Biochemist: The target is an acyl-CoA thioester hydrolase from Alphaproteobacteria.

Target sequence: MARSEFAFHHRFRVRWSETDAQGVVFNARYLDYADVAVTEYWREAKFRDYADGAPLEFHVKKATVTWFAPIKPDELIEVMARTVATGRTSMTQIVEIHGITEDGSDDLRATVDLVSVHVDLDTHRPIPLPHWVKDVFLNFDQQAATPAAVMADA

Starting binder sequence: SKMTKEEVIELLKEKYPGASVMLELDEEALQELAKLVSEAADEDIESLFSRFLELDSPPGASGTLVLEYFEGDEYKMVVFFPR

This is the structural model for those sequences.
Amino acid sequence: MARSEFAFHHRFRVRWSETDAQGVVFNARYLDYADVAVTEYWREAKFRDYADGAPLEFHVKKATVTWFAPIKPDELIEVMARTVATGRTSMTQIVEIHGITEDGSDDLRATVDLVSVHVDLDTHRPIPLPHWVKDVFLNFDQQAATPAAVMADA
Amino acid sequence: SKMTKEEVIELLKEKYPGASVMLELDEEALQELAKLVSEAADEDIESLFSRFLELDSPPGASGTLVLEYFEGDEYKMVVFFPR
Repeated sequence: MARSEFAFHHRFRVRWSETDAQGVVFNARYLDYADVAVTEYWREAKFRDYADGAPLEFHVKKATVTWFAPIKPDELIEVMARTVATGRTSMTQIVEIHGITEDGSDDLRATVDLVSVHVDLDTHRPIPLPHWVKDVFLNFDQQAATPAAVMADA
Repeated sequence: SKMTKEEVIELLKEKYPGASVMLELDEEALQELAKLVSEAADEDIESLFSRFLELDSPPGASGTLVLEYFEGDEYKMVVFFPR
């Protein structure tokens, strides 16, 4: 269910250096995984192409990590990202982190909600989001299969 | 009156029992947080952080606030990056 709501999927292997003494991923490392996910998500959405050289700067102002199950070394994980909200100067993007299942069912390990703010290049004060930024991510996210499309052999 | 870093941490722990708190804030951001926490009523931690974010952190305010806590059965970490 959740997997079909995301157009962006990315897989990578967890390294031993990313785990603690108990053999599970460090809490703060989940922010690194979210950063990887968002970086590649923006790349696949072609954000730079739409920006066309405009020097836009975004700062993450708030990150919320929610843990559901641990991640162990040498696991293959799947990160998925989409944009869930935009405000006057900010946008919220979520990342879901899953283990891999043989049948493609959900295996949610953690979520990361990121609030990013468009900032002035000099002052770093919040400034309005350009309208096209919302459209870039909305257009990309609409590539996700819907439950009805999936049932119709999309 | 100004609050110390340790006093702000204790205030947060009183308001959100069981939370683990780490602060790396400059003086200005620390006092703004202290004021918000002191004035908050029955506000959950996410709502408090949303209000702190909406203050459009003034120039020179910088650092990090980290709170780790349980919300029901869910374990959460919230990180705020004031500028």

Structural biologist: The structures and the effects on binding are all computed, with no experimental test behind them.

Biochemist: Suppose I say that p.Phe81Thr in the binder would impair recognition of the target. True?

Structural biologist: Not true; predicted recognition stays about steady. Phe81, on the binder's third strand, rests against the target's Val60 and Lys61. Threonine gives up that packing but keeps the backbone hydrogen bond to Lys61, while binder Ser50 loses its bond to target Lys62. The ring seems dispensable, but with no gain, the starting design remains the incumbent.

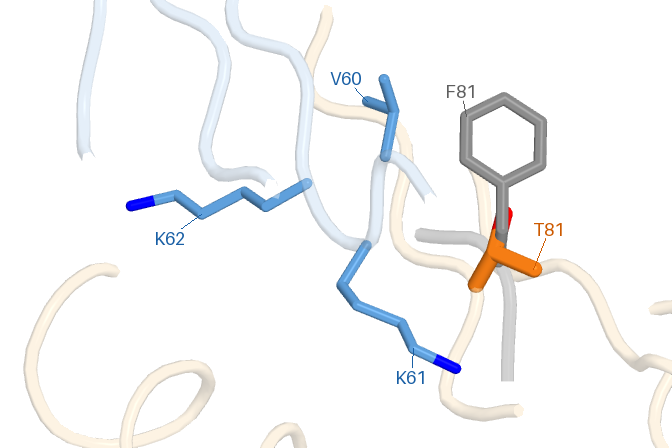
Binder mutation p.Phe81Thr beside target Val60, Lys61 and Lys62, with the old side chain gray, the new one orange and target residues blue. These views use one predicted model apiece and draw its polar contacts as dashes; some don't hold up in repeat predictions, and the text doesn't count them.

Biochemist: Does p.Ala19Tyr/p.Tyr75Pro reduce the binder's affinity?

Structural biologist: No, it raises the predicted affinity, and this candidate becomes the incumbent. Binder loop position 19 has no lasting target contact either way. On the third strand, Pro75 keeps tyrosine's packing and backbone hydrogen bond with target Trp67. Binder Glu46 and Ser50 actually lose hydrogen bonds, to target Thr64 and Lys62 respectively, so the contacts don't explain the gain. Proline might usefully stiffen the strand, but neither mutation can be credited alone.

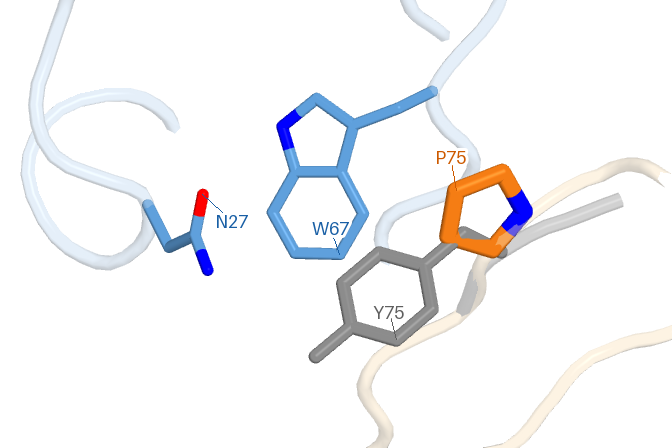
Binder mutation p.Tyr75Pro with target Asn27 and Trp67.

Biochemist: How would p.Met77Leu/p.Phe81Ala change engagement with the target?

Structural biologist: It weakens the modelled engagement, so both are dropped. These strand positions keep their backbone hydrogen bonds. Binder Leu77 still touches target Val65 and Trp67 but misses Leu31, which the longer methionine reaches, and Ala81 loses the packing against target Val60 and Lys61. Since threonine is tolerated at 81, I suspect the leucine, though alanine may cost something too.

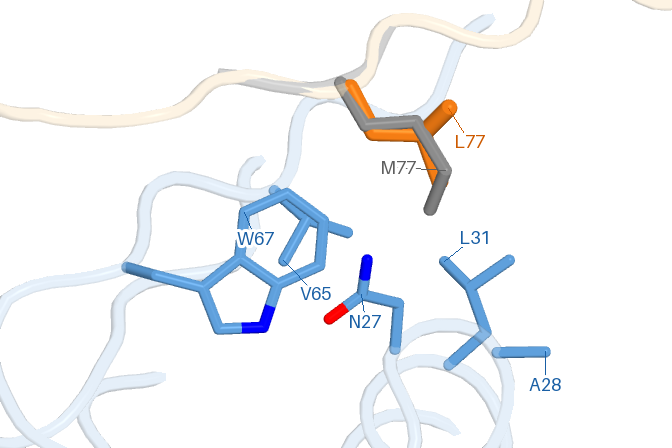
Binder mutation p.Met77Leu among target Leu31, Val65 and Trp67.

Biochemist: Is p.Glu46His/p.Phe80Gly a good or bad idea for binding?

Structural biologist: Bad idea; predicted binding drops sharply, with no reliable bound arrangement. In the incumbent, Glu46 on the binder's third helix forms a salt bridge with target Lys62, and Phe80 on the strand lies against the same lysine. Histidine removes the negative charge, while glycine removes the ring and tends to loosen strands. Either could be responsible.

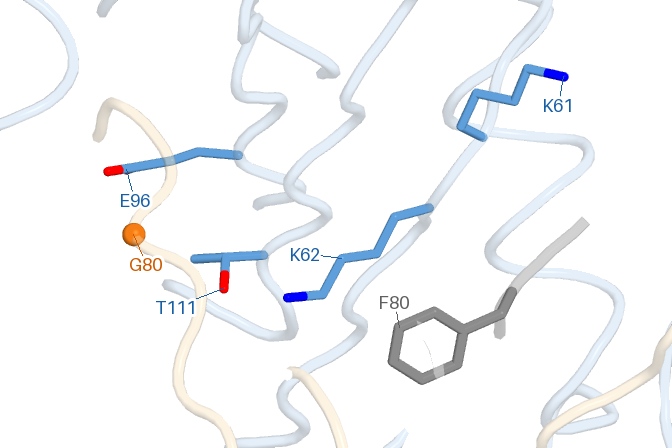
Binder mutation p.Phe80Gly, overlaid on the incumbent's pose, near target Lys61 and Lys62.

Biochemist: My next claim is that p.Glu46Met/p.Val79Ile would impair recognition. True?

Structural biologist: True, predicted recognition is severely impaired, and the binder has no convincing placement. Methionine cannot replace Glu46's salt bridge to target Lys62. Binder Val79 pairs through its backbone with target Ala63, and isoleucine's extra bulk could disturb that. Losing the acid is a theme shared with the previous candidate, which is suggestive but not proof.

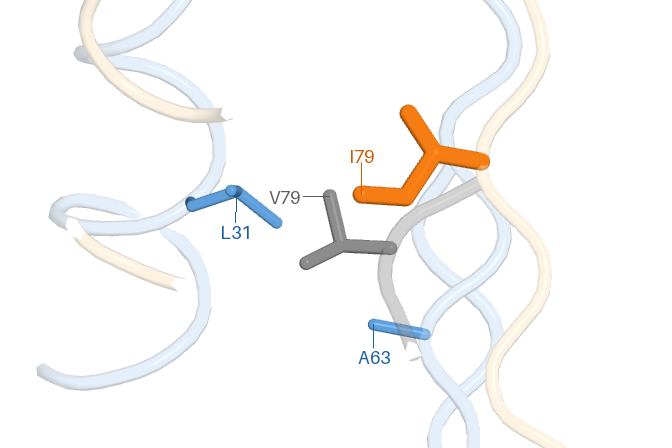
Binder mutation p.Val79Ile near target Leu31 and Ala63.

Biochemist: Does p.Pro75Asp lower affinity for the target?

Structural biologist: Yes, the expected affinity falls steeply, and no trustworthy complex emerges. Binder Pro75 sits against target Trp67 and bonds to its backbone, as tyrosine does in the starting design. Both offer a largely nonpolar ring, so I infer that a small charged group is a poor neighbour for this tryptophan. Proline stays.

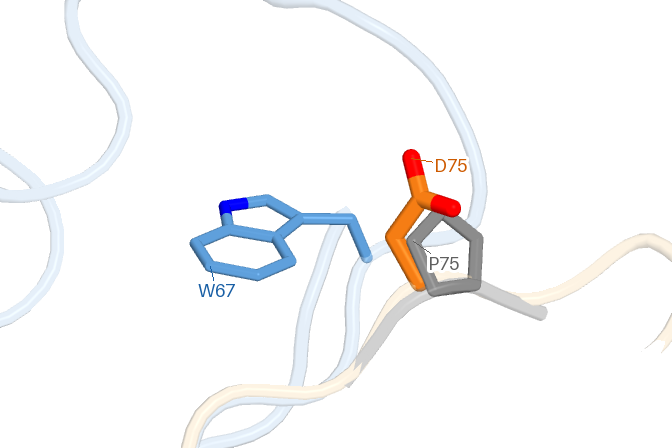
Binder mutation p.Pro75Asp next to target Trp67.

Biochemist: What would p.Lys76Asn/p.Arg83Glu do to engagement?

Structural biologist: It weakens engagement in the prediction. On the binder's strand, Lys76 leans on target Thr66; asparagine keeps that contact and adds a hydrogen bond. At the binder's tail, Arg83 only grazes target Lys61, and glutamate brushes His59 and His124 as well. These contacts don't account for the decline. Swapping positive charges for a neutral and a negative group may matter, but I can't separate the mutations, and neither is kept.

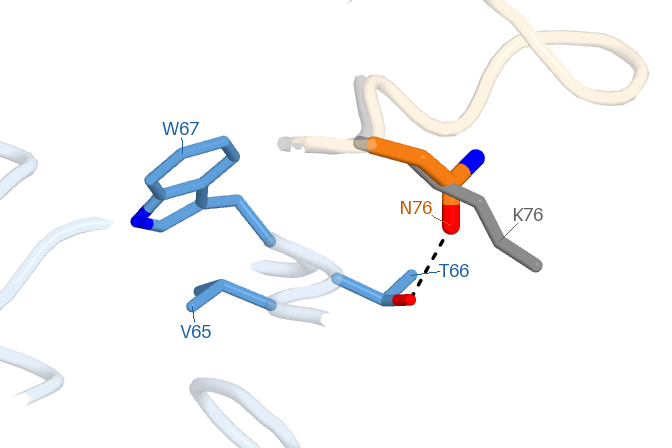
Binder mutation p.Lys76Asn with target Val65, Thr66 and Trp67.

Biochemist: And p.Arg83Asn, good idea or bad?

Structural biologist: Neither, really. Predicted binding holds about steady, and the incumbent stands. Asparagine skims target His59 and Lys61, where arginine skims just the lysine. The binder's last residue seems too loosely engaged for its positive charge to count for much.

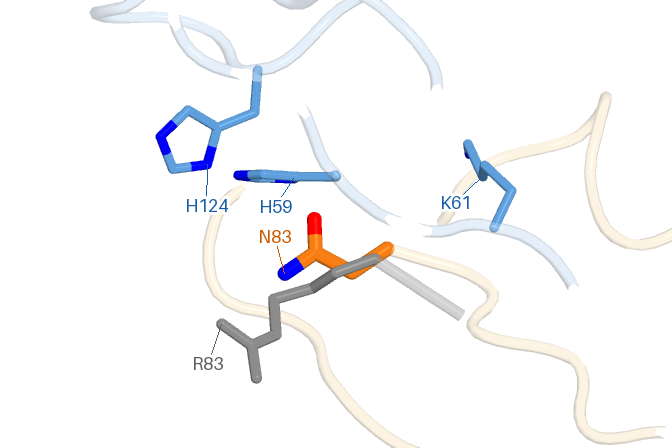
Binder mutation p.Arg83Asn near target His59, Lys61 and His124.

Biochemist: I propose that p.Glu74Ile would impair recognition. Is that true?

Structural biologist: Not true; recognition is predicted to improve, and this is the new incumbent. Binder position 74, on the third strand, packs against Phe68 in a target loop both before and after. The partner is the same, but a hydrophobic side chain probably suits that aromatic ring better than a carboxylate does. Isoleucine also favors strand geometry.

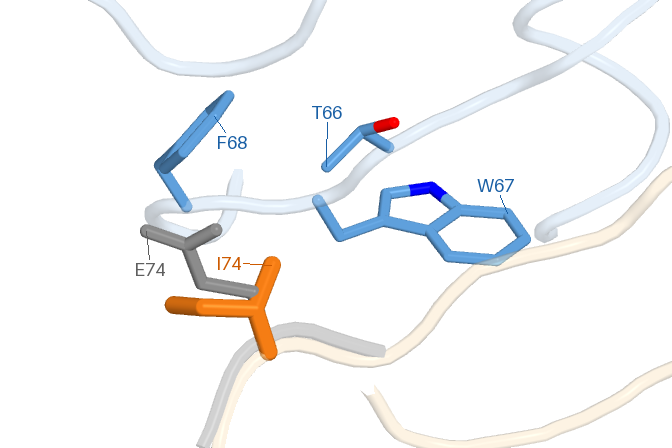
Binder mutation p.Glu74Ile with target Thr66, Trp67 and Phe68.

Biochemist: Does p.Ile74Trp/p.Phe81Trp reduce affinity?

Structural biologist: No, it leaves the computed affinity roughly as is, so the incumbent stays. Binder Trp74 still meets target Phe68. Trp81 keeps phenylalanine's contacts and spreads onto target Lys62 and Ala63. Elsewhere, binder Leu53 gains contact with target Lys61, while binder Met77 stops packing on target Val65. The larger rings fit, but the gains and losses may cancel.

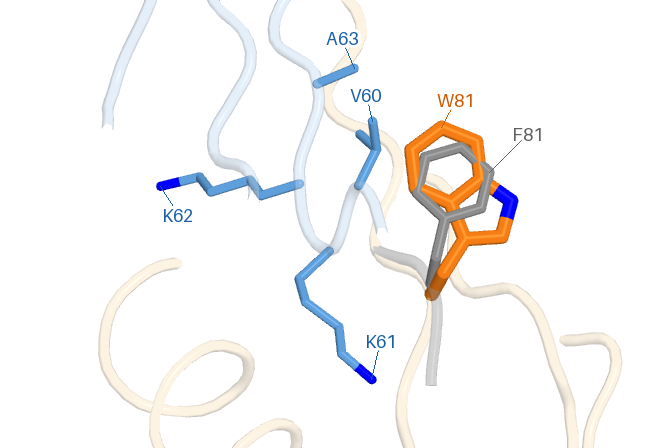
Binder mutation p.Phe81Trp along target Val60, Lys61, Lys62 and Ala63.

Biochemist: How would engagement respond to p.Ile74Met/p.Phe80Asp?

Structural biologist: It weakens greatly in the model, leaving no dependable docking. Methionine could plausibly cover target Phe68 as isoleucine does, so I suspect binder Asp80, though it isn't isolated. An acid near target Lys62 sounds attractive, but Phe80 offers that lysine a nonpolar surface, and aspartate, like glycine, is a poor strand former.

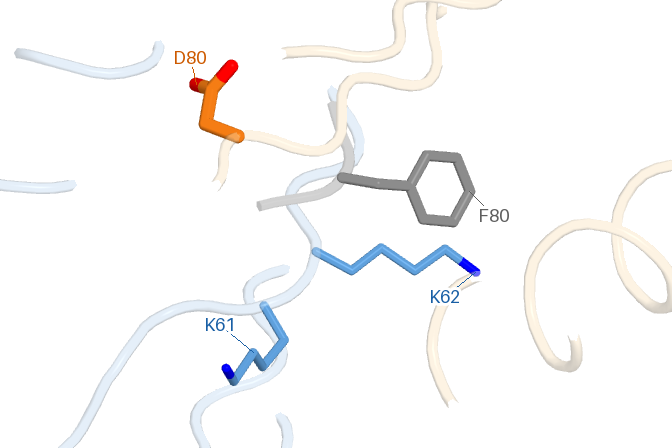
Binder mutation p.Phe80Asp, overlaid on the incumbent's pose, beside target Lys61 and Lys62.

Biochemist: Good or bad for binding: p.Val78Leu/p.Arg83His?

Structural biologist: Bad; predicted binding drops, and both are set aside. Binder Leu78 touches target Lys62 and Thr64 just as valine does, and His83, like arginine, hardly meets target Lys61. The contacts offer no explanation. Valine's branching next to the backbone may support the strand better, but histidine could contribute too.

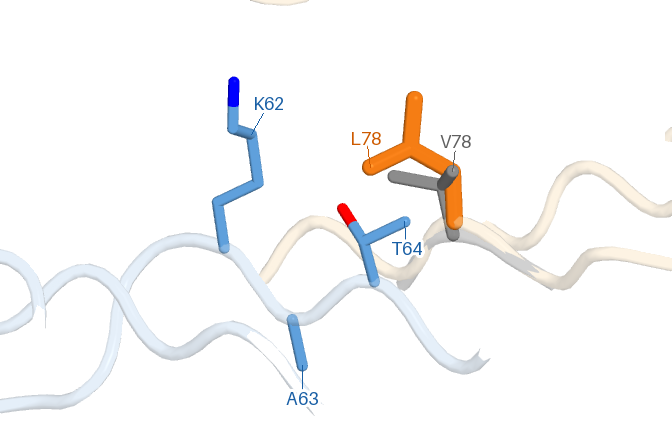
Binder mutation p.Val78Leu facing target Lys62, Ala63 and Thr64.

Biochemist: Say that p.Arg83Gln would impair recognition. True?

Structural biologist: Not true; modelled recognition stays much the same, as does the choice of incumbent. Glutamine makes only glancing contact with target Lys61 and His124. Together with the asparagine result, that suggests the binder's tail accepts a neutral polar residue without benefiting from it.

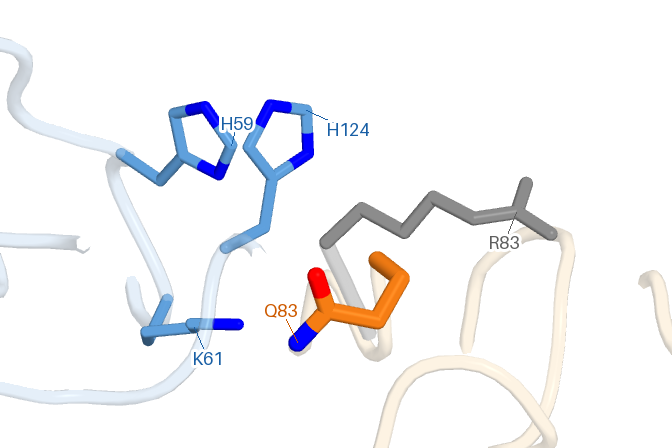
Binder mutation p.Arg83Gln near target His59, Lys61 and His124.

Biochemist: Does p.Val79Arg/p.Phe81Trp cost the binder affinity?

Structural biologist: Yes, a great deal by prediction, and no credible binding mode remains. In the incumbent, these positions bond to the backbone of target Ala63 and Lys61, respectively. Trp81 is tolerated in an earlier candidate, which points toward Arg79. A long, charged side chain in place of a compact valine probably disrupts the pairing of binder and target strands.

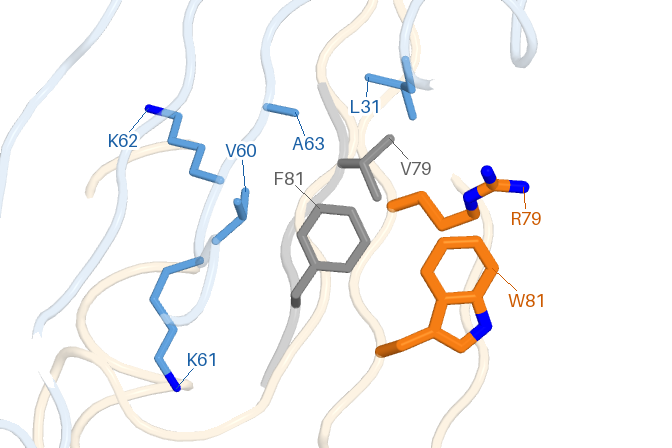
Binder mutations p.Val79Arg/p.Phe81Trp, overlaid on the incumbent's pose, with target Leu31 and Val60 through Ala63.

Biochemist: How would p.Ser50Asp/p.Leu53Val alter engagement?

Structural biologist: It strengthens the predicted engagement, and the candidate takes over as incumbent. Beforehand, neither of these residues on the binder's third helix holds a stable target contact. Now Asp50 forms a salt bridge with target Lys62, and Val53 nestles against target Lys61. Charge pairing and nonpolar packing both suit lysine, with its charged tip and hydrocarbon stem, so either mutation or both could be helping.

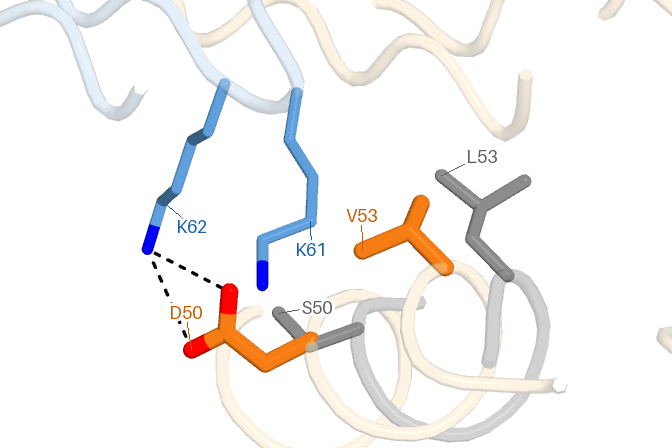
Binder mutations p.Ser50Asp/p.Leu53Val facing target Lys61 and Lys62.

Biochemist: Would p.Lys76Leu be a good or bad idea?

Structural biologist: Bad idea; expected binding drops drastically, and the binder finds no reliable position. Binder Lys76 lies against target Thr66, and that packing alone doesn't explain so large an effect. Lysine's charge or its long, flexible chain may be needed, which would also fit the weaker candidate containing Asn76. Lysine stays.

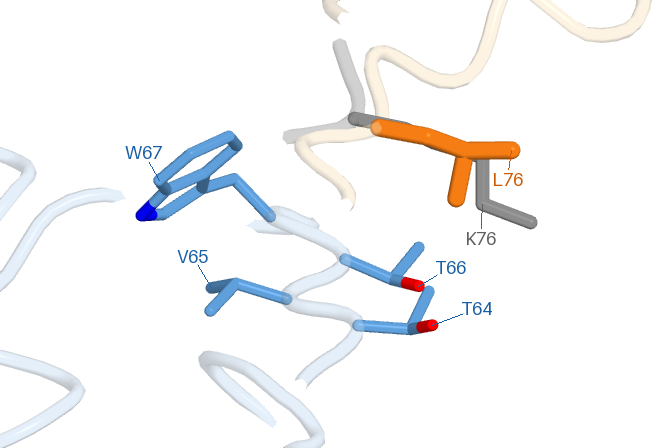
Binder mutation p.Lys76Leu with target Thr64, Val65, Thr66 and Trp67.

Biochemist: Which design comes out best overall?

Structural biologist: The one carrying p.Ala19Tyr/p.Ser50Asp/p.Leu53Val/p.Glu74Ile/p.Tyr75Pro. It is predicted to bind far better than the starting design, with a confidently modelled interface.

Final binder sequence: SKMTKEEVIELLKEKYPGYSVMLELDEEALQELAKLVSEAADEDIESLFDRFVELDSPPGASGTLVLEYFEGDIPKMVVFFPR

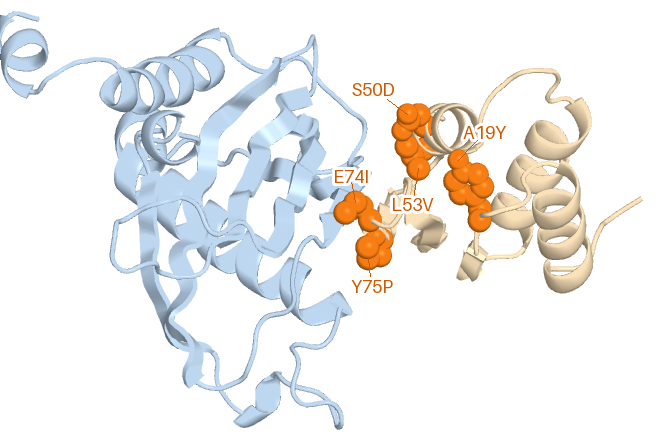
The whole final complex, with the target pale blue, the binder pale orange and side chains that differ from the start as orange spheres.

Biochemist: So what does this target want from a binder?

Structural biologist: The predictions favor a strand paired alongside the target's own, with binder positions 75, 77, 79 and 81 bonding to the backbone of target Trp67, Val65, Ala63 and Lys61, respectively. That strand does best with hydrophobic Ile74 against target Phe68, a ring such as Pro75 against target Trp67, and Lys76 over target Thr66. It also retains Met77 against target Val65 and Trp67, compact valines at 78 and 79, and Phe80 against target Lys62, though the evidence for those comes from paired mutations.

From the binder's helix, they favor acids at 46 and 50 for target Lys62 and a small nonpolar residue at 53 for target Lys61. In the final model, the binder's loop residue Asp56 also forms a salt bridge with target Arg125. Binder positions 81 and 83 are more forgiving.

The clearest things to avoid in the binder are aspartate at 75 and leucine at 76. Replacing Glu46, stripping the ring from Phe80 and putting arginine at 79 also look risky. Extra contacts alone don't ensure better predicted binding; each side chain has to suit its neighbour on the target while preserving the strand pairing.